Edits to a minibinder against a Chloroflexota hydrolase-like domain

An isoleucine near the start of the target chain was the landmark of this site: it sat on a β-strand where the binder could reach both its backbone and its greasy side chain. The target was a KANL3/Tex30 alpha/beta hydrolase-like domain-containing protein from unclassified Chloroflexota, possibly just one domain of it, and the binder had 86 residues. Every structure and binding outcome here came from computation, with no experiment behind it.

Target sequence: MYQITTLSQSDFSHTVPNTFLRQDADTDHLVLVLPGLNYTCDMPMLYYATQIMLEVGADVVQVKYDYIQARSGGSASTLNERFGDLQTDVTQIARLALMQRDYKRLTVIGKSLGTLAIPHLLQADLPLRPKICIYLTPILNELVPIRDLIQTCPSNLFVIGTNDRYFDQKLINQLITLNADNFMIIDGVNHSLEFPGDTSNSLEVLDKVIRRIQNFLTE

Starting binder: KKKFLVMTTVKDDVTLEEAADAESILLKVVKVVLEVLANNDDDDDVIELVFTFGDDIEVEAELDIDGTAEFEIDGIEIEIEVEELD

Folding the sequences together gives this model.
Amino acid sequence: MYQITTLSQSDFSHTVPNTFLRQDADTDHLVLVLPGLNYTCDMPMLYYATQIMLEVGADVVQVKYDYIQARSGGSASTLNERFGDLQTDVTQIARLALMQRDYKRLTVIGKSLGTLAIPHLLQADLPLRPKICIYLTPILNELVPIRDLIQTCPSNLFVIGTNDRYFDQKLINQLITLNADNFMIIDGVNHSLEFPGDTSNSLEVLDKVIRRIQNFLTE
Amino acid sequence: KKKFLVMTTVKDDVTLEEAADAESILLKVVKVVLEVLANNDDDDDVIELVFTFGDDIEVEAELDIDGTAEFEIDGIEIEIEVEELD
């Protein structure tokens, strides 16, 4: 059983919507869930990723930033440059969540845009560094250039479909050399990790991804 | 300038599915608390909170700084905690 809290601090320049799911029982494990631009925490992969983290007894914070207007940035050359608030917003909420208990383990789950937030957390001066980083539909062209930073996290899982617009086998090969067997490549699924128009097979993909995340926590 | 950690909690246990309805209430509560704290230019030890829901529903609460307050709205029990930071 868990309670729902919203975290904020009076000197932040703006309020970052967030849902902190606090277990009634004590725990030393915190999970951060970082959504995409249009792929929210209520959508299947993040909803069930949150659910399994709660079932294993972790506290979970969903960082619910919304940058719809910012995605149309004109002259920026990278998504990180176009979403300048991402670093500050995620770091601020992560720091507040880490203050809620004496945590010993930090897991970070990012989806699409949220995968660009993970490096910010790895660079941030946090009281606890991420030990497990899960990249759902990673923005590979932005992440591969900073693979040395990504490698500072000891355990990384990447999940991507071959019909995802960010899928690029050459970029994947550059990341694989850092952590063998940490890529789950799913033939035919798109950027939502779905087969368009095929709900039954898409539910099988969801089950496989969620089970992979569960198994990765214990590896 | 004084800095405050603000935490607003649904006191009742909820499922993840029920969380979406609770989140909108908590966010409204957080925004009111932050606005009152920003306007506390005399550093009063007790702040007054007024929440407006719908057309005519108004809920009042008082909160000690570095303390908690509890109230109920729409059958949901809410706790506010404010902690002064160094």
């Amino acid at each position: 059983m868990y309670q729902i809290t919203t975290l904020s601090q009076s000197d932040f320049s703006h309020t970052v919507p967030n849902t902190f799911l606090r277990q009634d029982a004590d725990t030393d494990h915190l999970v951060l869930v970082l959504p995409g631009l249009n792929y929210t925490c209520d959508m299947p992969m993040l909803y069930y990723a949150t659910q399994i983290m709660l079932e294993v007894g972790a506290d979970v914070v969903q960082v619910k930033y919304d940058y719809i207007q910012a995605r149309s940035g004109g002259s920026a050359s990278t998504l990180n440059e176009r979403f300048g608030d991402l670093q500050t917003d995620v770091t601020q909420i992560a720091r507040l969540a880490l203050m809620q208990r004496d945590y010993k383990r930090l897991t970070v789950i990012g989806k699409s845009l949220g995968t660009l937030a993970i490096p910010h957390l790895l660079q941030a001066d946090l009281p606890l560094r991420p030990k497990i980083c899960i990249y759902l539909t990673p923005i590979l062209n932005e992440l591969v250039p900073i693979r040395d930073l990504i490698q500072t996290c000891p355990s990384n899982l990447f999940v991507i479909g071959t019909n995802d617009r960010y899928f690029d086998q050459k970029l994947i090969n550059q990341l694989i050399t850092l952590n063998a067997d940490n890529f789950m490549i799913i033939d035919g699924v798109n950027h939502s990790l779905e087969f368009p128009g095929d709900t039954s097979n898409s539910l099988e993909v969801l089950d496989k991804v969620i089970r992979r995340i569960q198994n990765f926590l214990t590896e | 300038k004084k800095k405050f950690l603000v935490m607003t909690t649904v006191k009742d246990d909820v499922t993840l599915e029920e969380a979406a309805d609770a989140e909108s209430i908590l966010l409204k509560v957080v925004k009111v608390v932050l606005e009152v704290l920003a306007n506390n230019d005399d550093d009063d030890d007790v702040i007054e909170l007024v929440f407006t829901f719908g057309d005519d529903i108004e809920v009042e609460a008082e909160l000690d700084i570095d303390g908690t307050a509890e109230f109920e709205i729409d059958g949901i029990e809410i706790e506010i905690e404010v902690e002064e930071l160094d």

In the starting model, the binder's first strand ran antiparallel to the target's, with binder F4, V6, T8 and V10 making backbone hydrogen bonds to target S10, S8, T6 and I4, that landmark isoleucine. A loop then led into the binder's first helix, which lay over the adjoining surface. Each variant carried one edit to the binder and was compared with the current lead, initially this starting design.

V29→I altered a residue in the first helix that had no steady contact with the target. Following this edit, the binder was predicted to bind about as strongly as before. Isoleucine made no steady contact either, so the extra carbon apparently had nothing to offer the interface. The current lead stayed as it was.

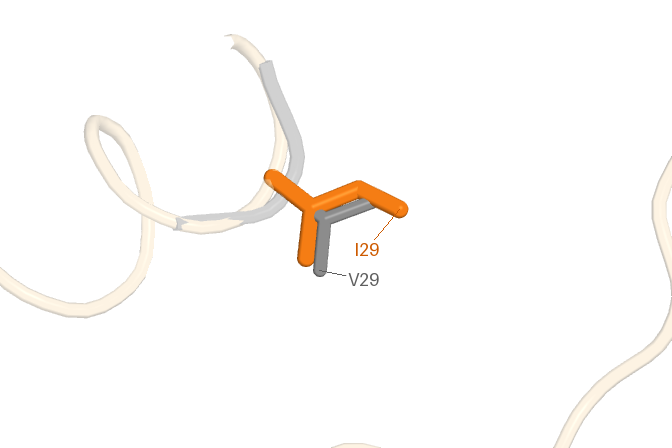
The V29→I site, with no target residue near enough to draw; close-ups show the old side chain in gray, the new one in orange and target residues in blue. Each close-up shows one of several predicted models, with close polar atoms joined by dashes; the text counts only contacts that most of the models share.

D13→P changed the loop after the first strand, where the aspartate rested against target M1 and lay near the like charge of target D24. For this variant, we'd expect stronger binding than the current lead's. Proline kept the M1 contact and removed the charge pairing. Binder V14 gained a backbone hydrogen bond with target Y2 and binder V10 settled against target I4, while binder K11 and L16 lost backbone hydrogen bonds to target Q3 and Y2. Relief of repulsion and a stiffer loop could both have helped. The edit was carried forward.

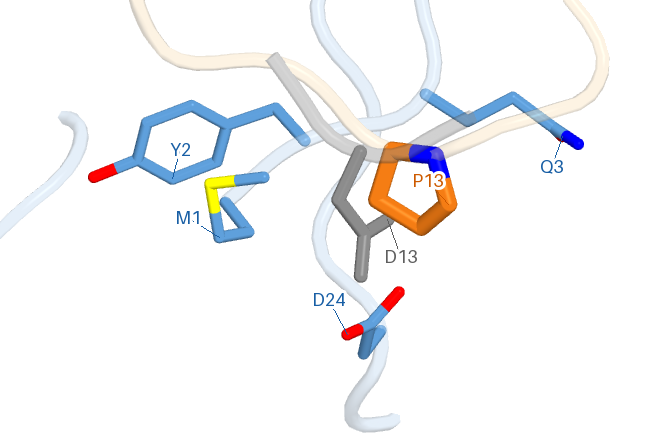
D13→P with target M1, Y2, Q3 and D24.

F4→Y added a hydroxyl to a first-strand residue that lay against target S10 and hydrogen-bonded to it through the backbone. Predicted affinity, with the current lead as reference, was maintained. Tyrosine reproduced the same contacts, suggesting that the backbone and ring were enough and the hydroxyl added little. F4 was retained.

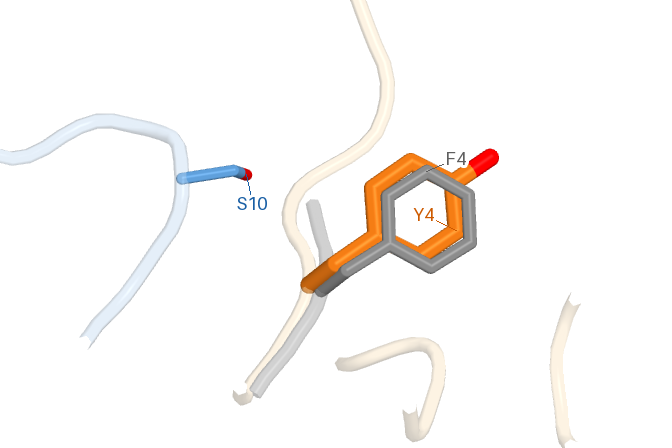
F4→Y beside target S10.

K11→L replaced a loop lysine that by then only grazed target Q3. Scored against the target, the variant showed a large loss in predicted affinity. The model could no longer place the binder with confidence, and so faint an original contact did not explain why. Leucine may have suited the loop's shape or exposure poorly. The edit was dropped.

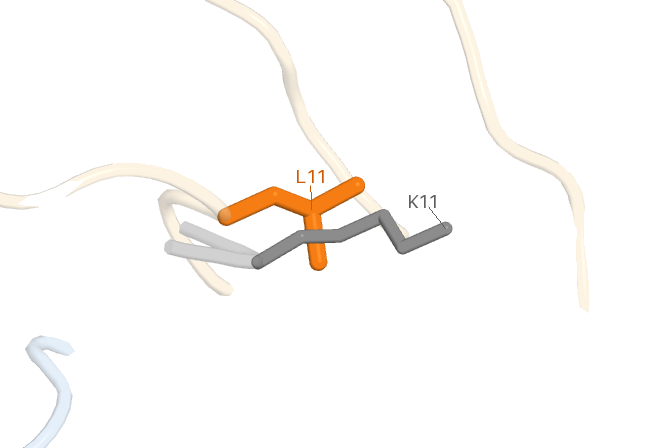
The K11→L site, with no target residue within drawing range.

M7→S shortened a first-strand side chain that lay against target T5 and L7. After this edit, the binder was expected to hold on about as tightly as the current lead. Serine only brushed target T5, T6 and L7, which suggested that methionine's packing had contributed little and that the strand pairing could manage without it. The current lead kept M7.

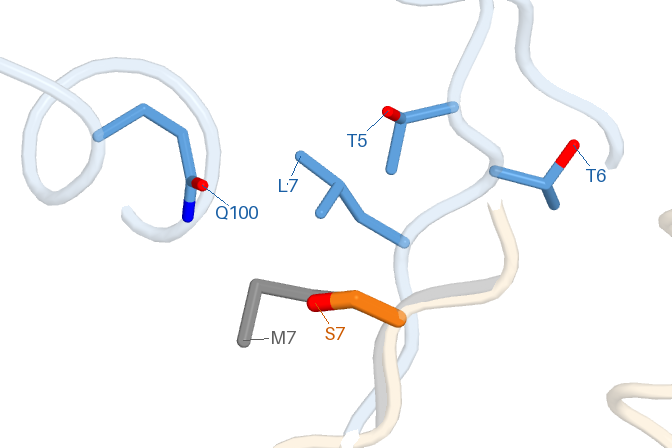
M7→S with target T5, T6, L7 and Q100.

E17→V changed a residue near the start of the first helix that made only glancing contact with target Y47. Following this edit, the binder was predicted to bind more weakly. Valine touched Y47 just as lightly, and binder K11 regained its backbone hydrogen bond to target Q3, so the contacts did not account for the decline. Possibly the helix suffered, since glutamate suits a helix's first turn and β-branched valine generally does not. E17 stayed.

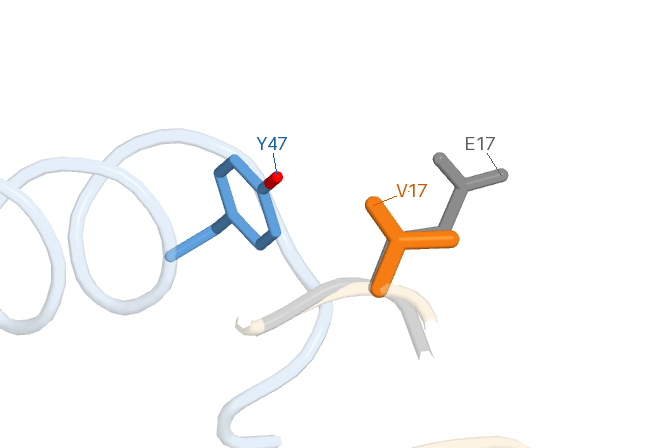
E17→V next to target Y47.

V14→A trimmed the loop residue that shared a backbone hydrogen bond with target Y2 and leaned on target I4. For this variant, we'd expect far weaker binding than the current lead's. Alanine had no steady target contact. Binder V10, P13 and L16 also lost their packing against target I4, M1 and T50 respectively, although binder V6 gained a backbone hydrogen bond to target S8. The valine probably anchored the loop on I4 and thereby positioned its neighbours. The edit was not kept.

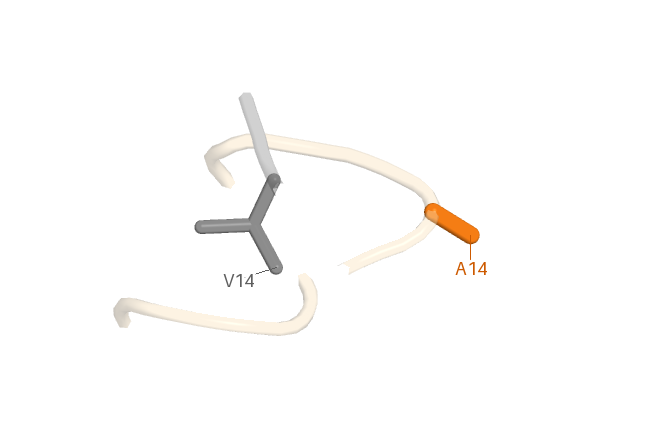
V14→A, with the earlier binder laid onto the new pose and no target residue close enough to draw.

V30→T swapped a methyl group for a hydroxyl at a first-helix position that rested on target T6. Predicted affinity, relative to the current lead, increased. Threonine kept the T6 contact, and binder L34, one turn along, gained a contact with target T15. A polar side chain of the same shape may have been more at home on this serine- and threonine-rich patch, though no new hydrogen bond appeared. This variant became the current lead, carrying P13 and T30.

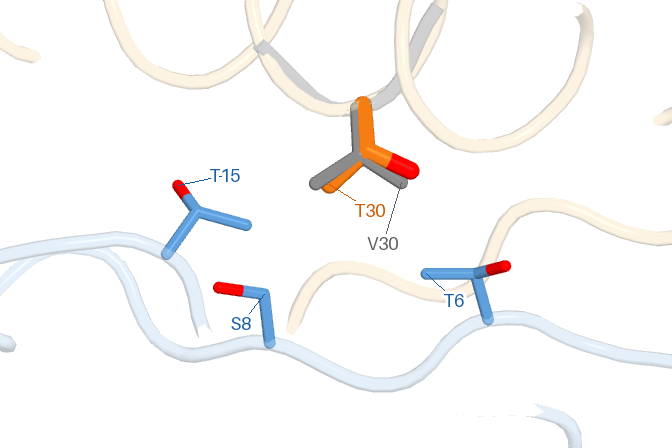
V30→T with target T6, S8 and T15.

K31→V edited the next helix residue, whose long side chain lay against target T15. Scored against the target, this variant suffered a large predicted loss in affinity. Valine scarcely reached T15, binder L34 lost its own contact there, and binder P13 came away from target Y2. Lysine's carbon chain had likely supplied reach that valine lacked, and a further β-branched residue may have strained the helix. K31 remained in place.

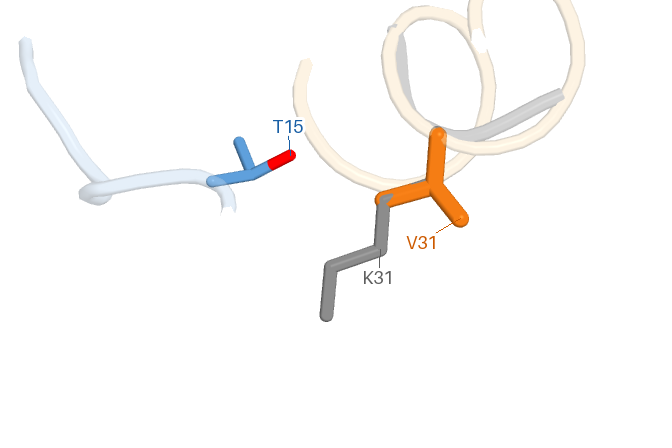
K31→V beside target T15.

L16→H changed the residue at the start of the first helix that nestled among target L21, Y47, T50 and Q51. After this edit, the binder was expected to hold on more loosely than the current lead. Of those partners, histidine kept only Y47. Binder M7, V10 and P13 lost packing against target T5, I4 and Y2 respectively, while binder E23 gained some against target T19. A flat, polar ring seemed a poorer fit than leucine for this partly hydrophobic hollow. The edit was set aside.

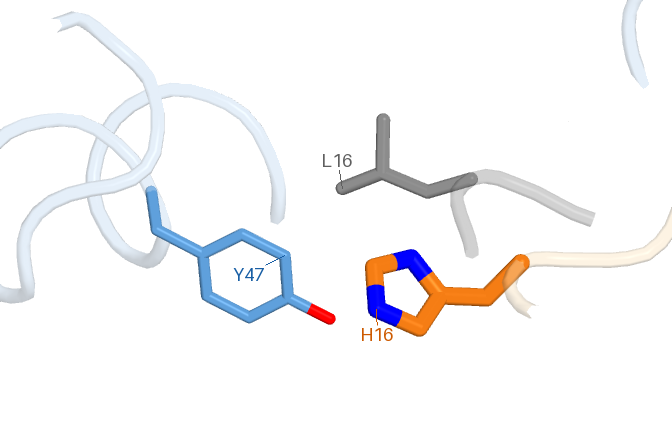
L16→H with target Y47, the earlier binder laid onto the new pose.

L34→V shortened a first-helix side chain that touched target S10 and T15. Following this edit, the binder was predicted to bind far more weakly. No reliable placement emerged, so there were no new contacts to inspect. Valine may have been too short to span those target residues, or less comfortable in the helix. The current lead kept L34.

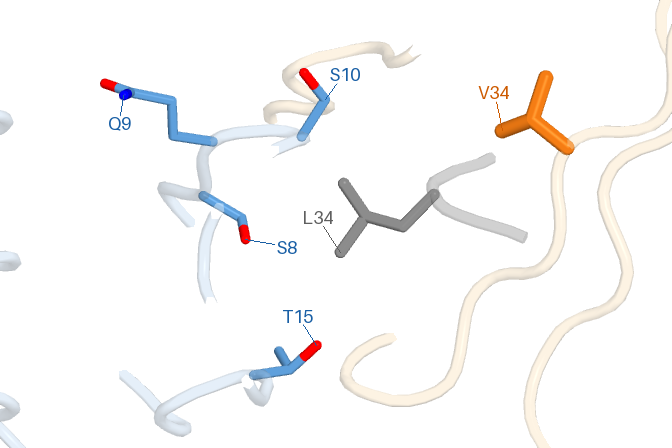
L34→V laid onto the earlier design's pose, with target S8, Q9, S10 and T15.

E23→K reversed the charge of a first-helix residue that hydrogen-bonded to target T19 and lay against target K64, forming a salt bridge with it. For this variant, we'd expect much weaker binding than the current lead's. Those interactions vanished, and the new lysine sat near the positive charge of K64. Turning an attraction into a repulsion was the likely cause. E23 was retained.

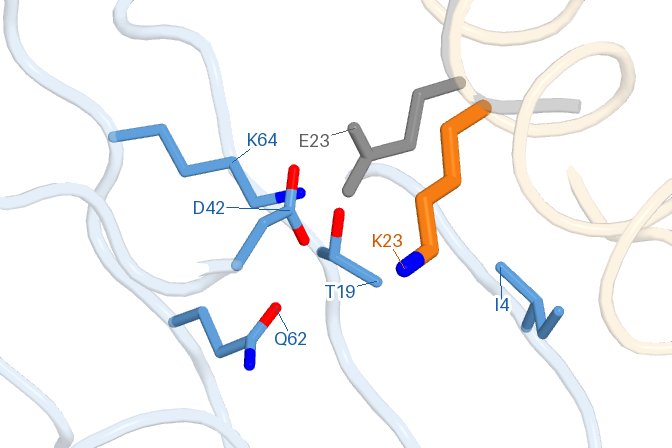
E23→K with target I4, T19, D42, Q62 and K64.

M7→Y put an aromatic ring at the strand position where methionine lay against target T5 and L7. Predicted affinity, measured against the current lead's computed standing, increased. Tyrosine kept both contacts and extended to target Q100, on a helix, touching it and forming a hydrogen bond. Binder L5 meanwhile traded its contact with target L96 for one with target Q9. Since serine had matched methionine here, the benefit probably came from reaching a new partner more than from covering T5 and L7. The edit joined P13 and T30 in the current lead.

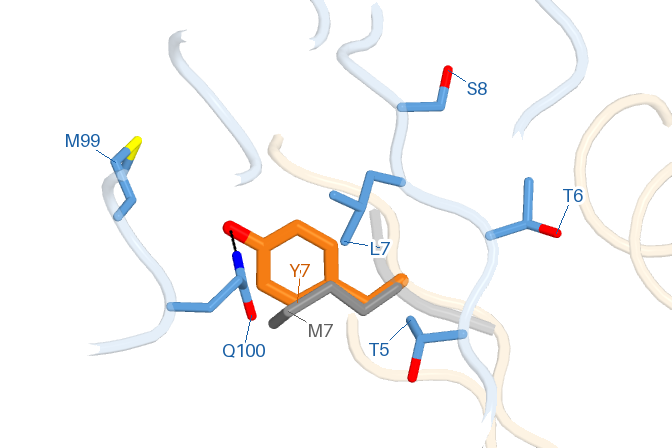
M7→Y with target T5, T6, L7, S8, M99 and Q100.

V10→A cut back the first-strand residue that met target I4 through both backbone hydrogen bonding and side-chain packing. Scored against the target, the variant showed a large drop in expected affinity. Its position on the target became too uncertain to interpret. Alanine could in principle make the same backbone bonds, so the likelier losses were valine's hydrophobic cover of I4 and its preference for strands. V10 stayed.

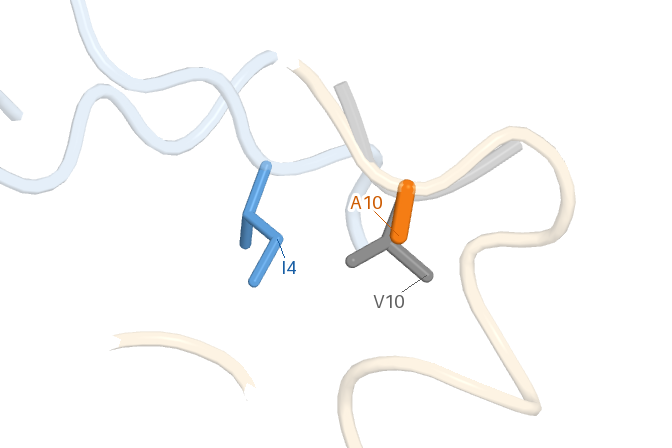
V10→A laid onto the earlier design's pose, with target I4.

F51→I changed a residue in the binder's second strand that had no steady contact with the target. After this edit, the binder was predicted to hold on far more loosely than the current lead. The model found no trustworthy arrangement of the complex, which the interface contacts could not explain. The phenylalanine may have supported the binder's own core and so the face it presented. The edit was discarded.

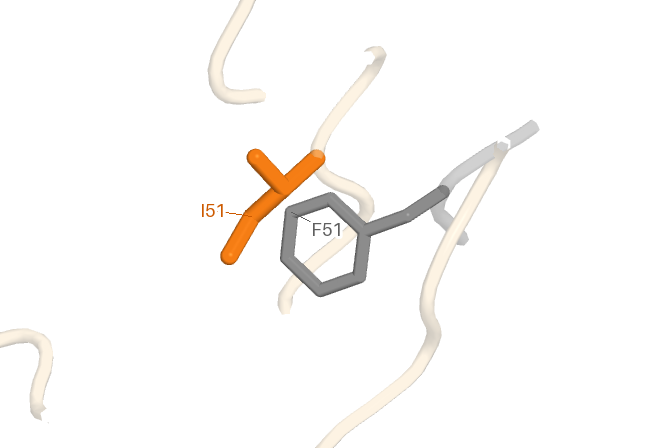
F51→I laid onto the earlier design's pose, with no target residue near enough to draw.

The best design overall carried D13→P, V30→T and M7→Y. Its predicted binding was far better than the starting design's, and its interface was modelled with confidence.

Final binder: KKKFLVYTTVKDPVTLEEAADAESILLKVTKVVLEVLANNDDDDDVIELVFTFGDDIEVEAELDIDGTAEFEIDGIEIEIEVEELD

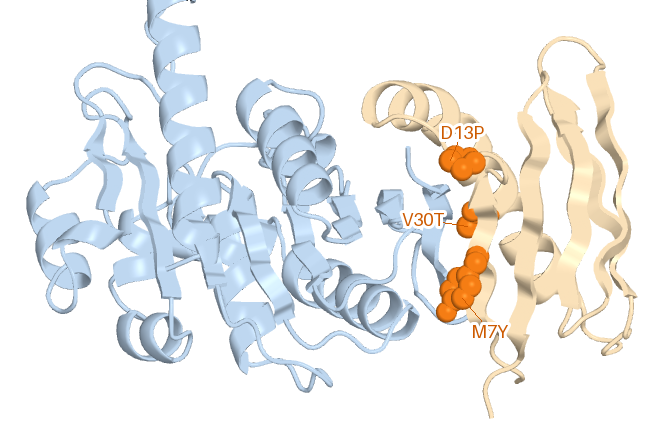
The whole final complex, with the target in pale blue, the binder in pale orange and the side chains that differ from the start as orange spheres.

For this target, the predictions favored a binder strand paired with target I4 through S10, extended by a backbone bond to target Y2, with valine-sized hydrophobic side chains at binder positions 10 and 14 covering I4. They favored proline over aspartate at position 13, near target D24, and a tyrosine at position 7 able to reach target Q100. Along the binder helix, they favored leucine at 16 for the hollow around target L21 and Y47, glutamate at 23 opposite target K64, threonine at 30 on target T6, and the reach of K31 and L34 toward target T15. Positions 4 and 29 tolerated the conservative edits tried.

The predictions argued against shrinking the side chains over target I4, putting histidine into the hollow, placing a positive charge beside target K64, or introducing valine at helix positions 17, 31 or 34. They also favored keeping binder K11 and F51, where little or no contact with the target did not make a residue safe to replace.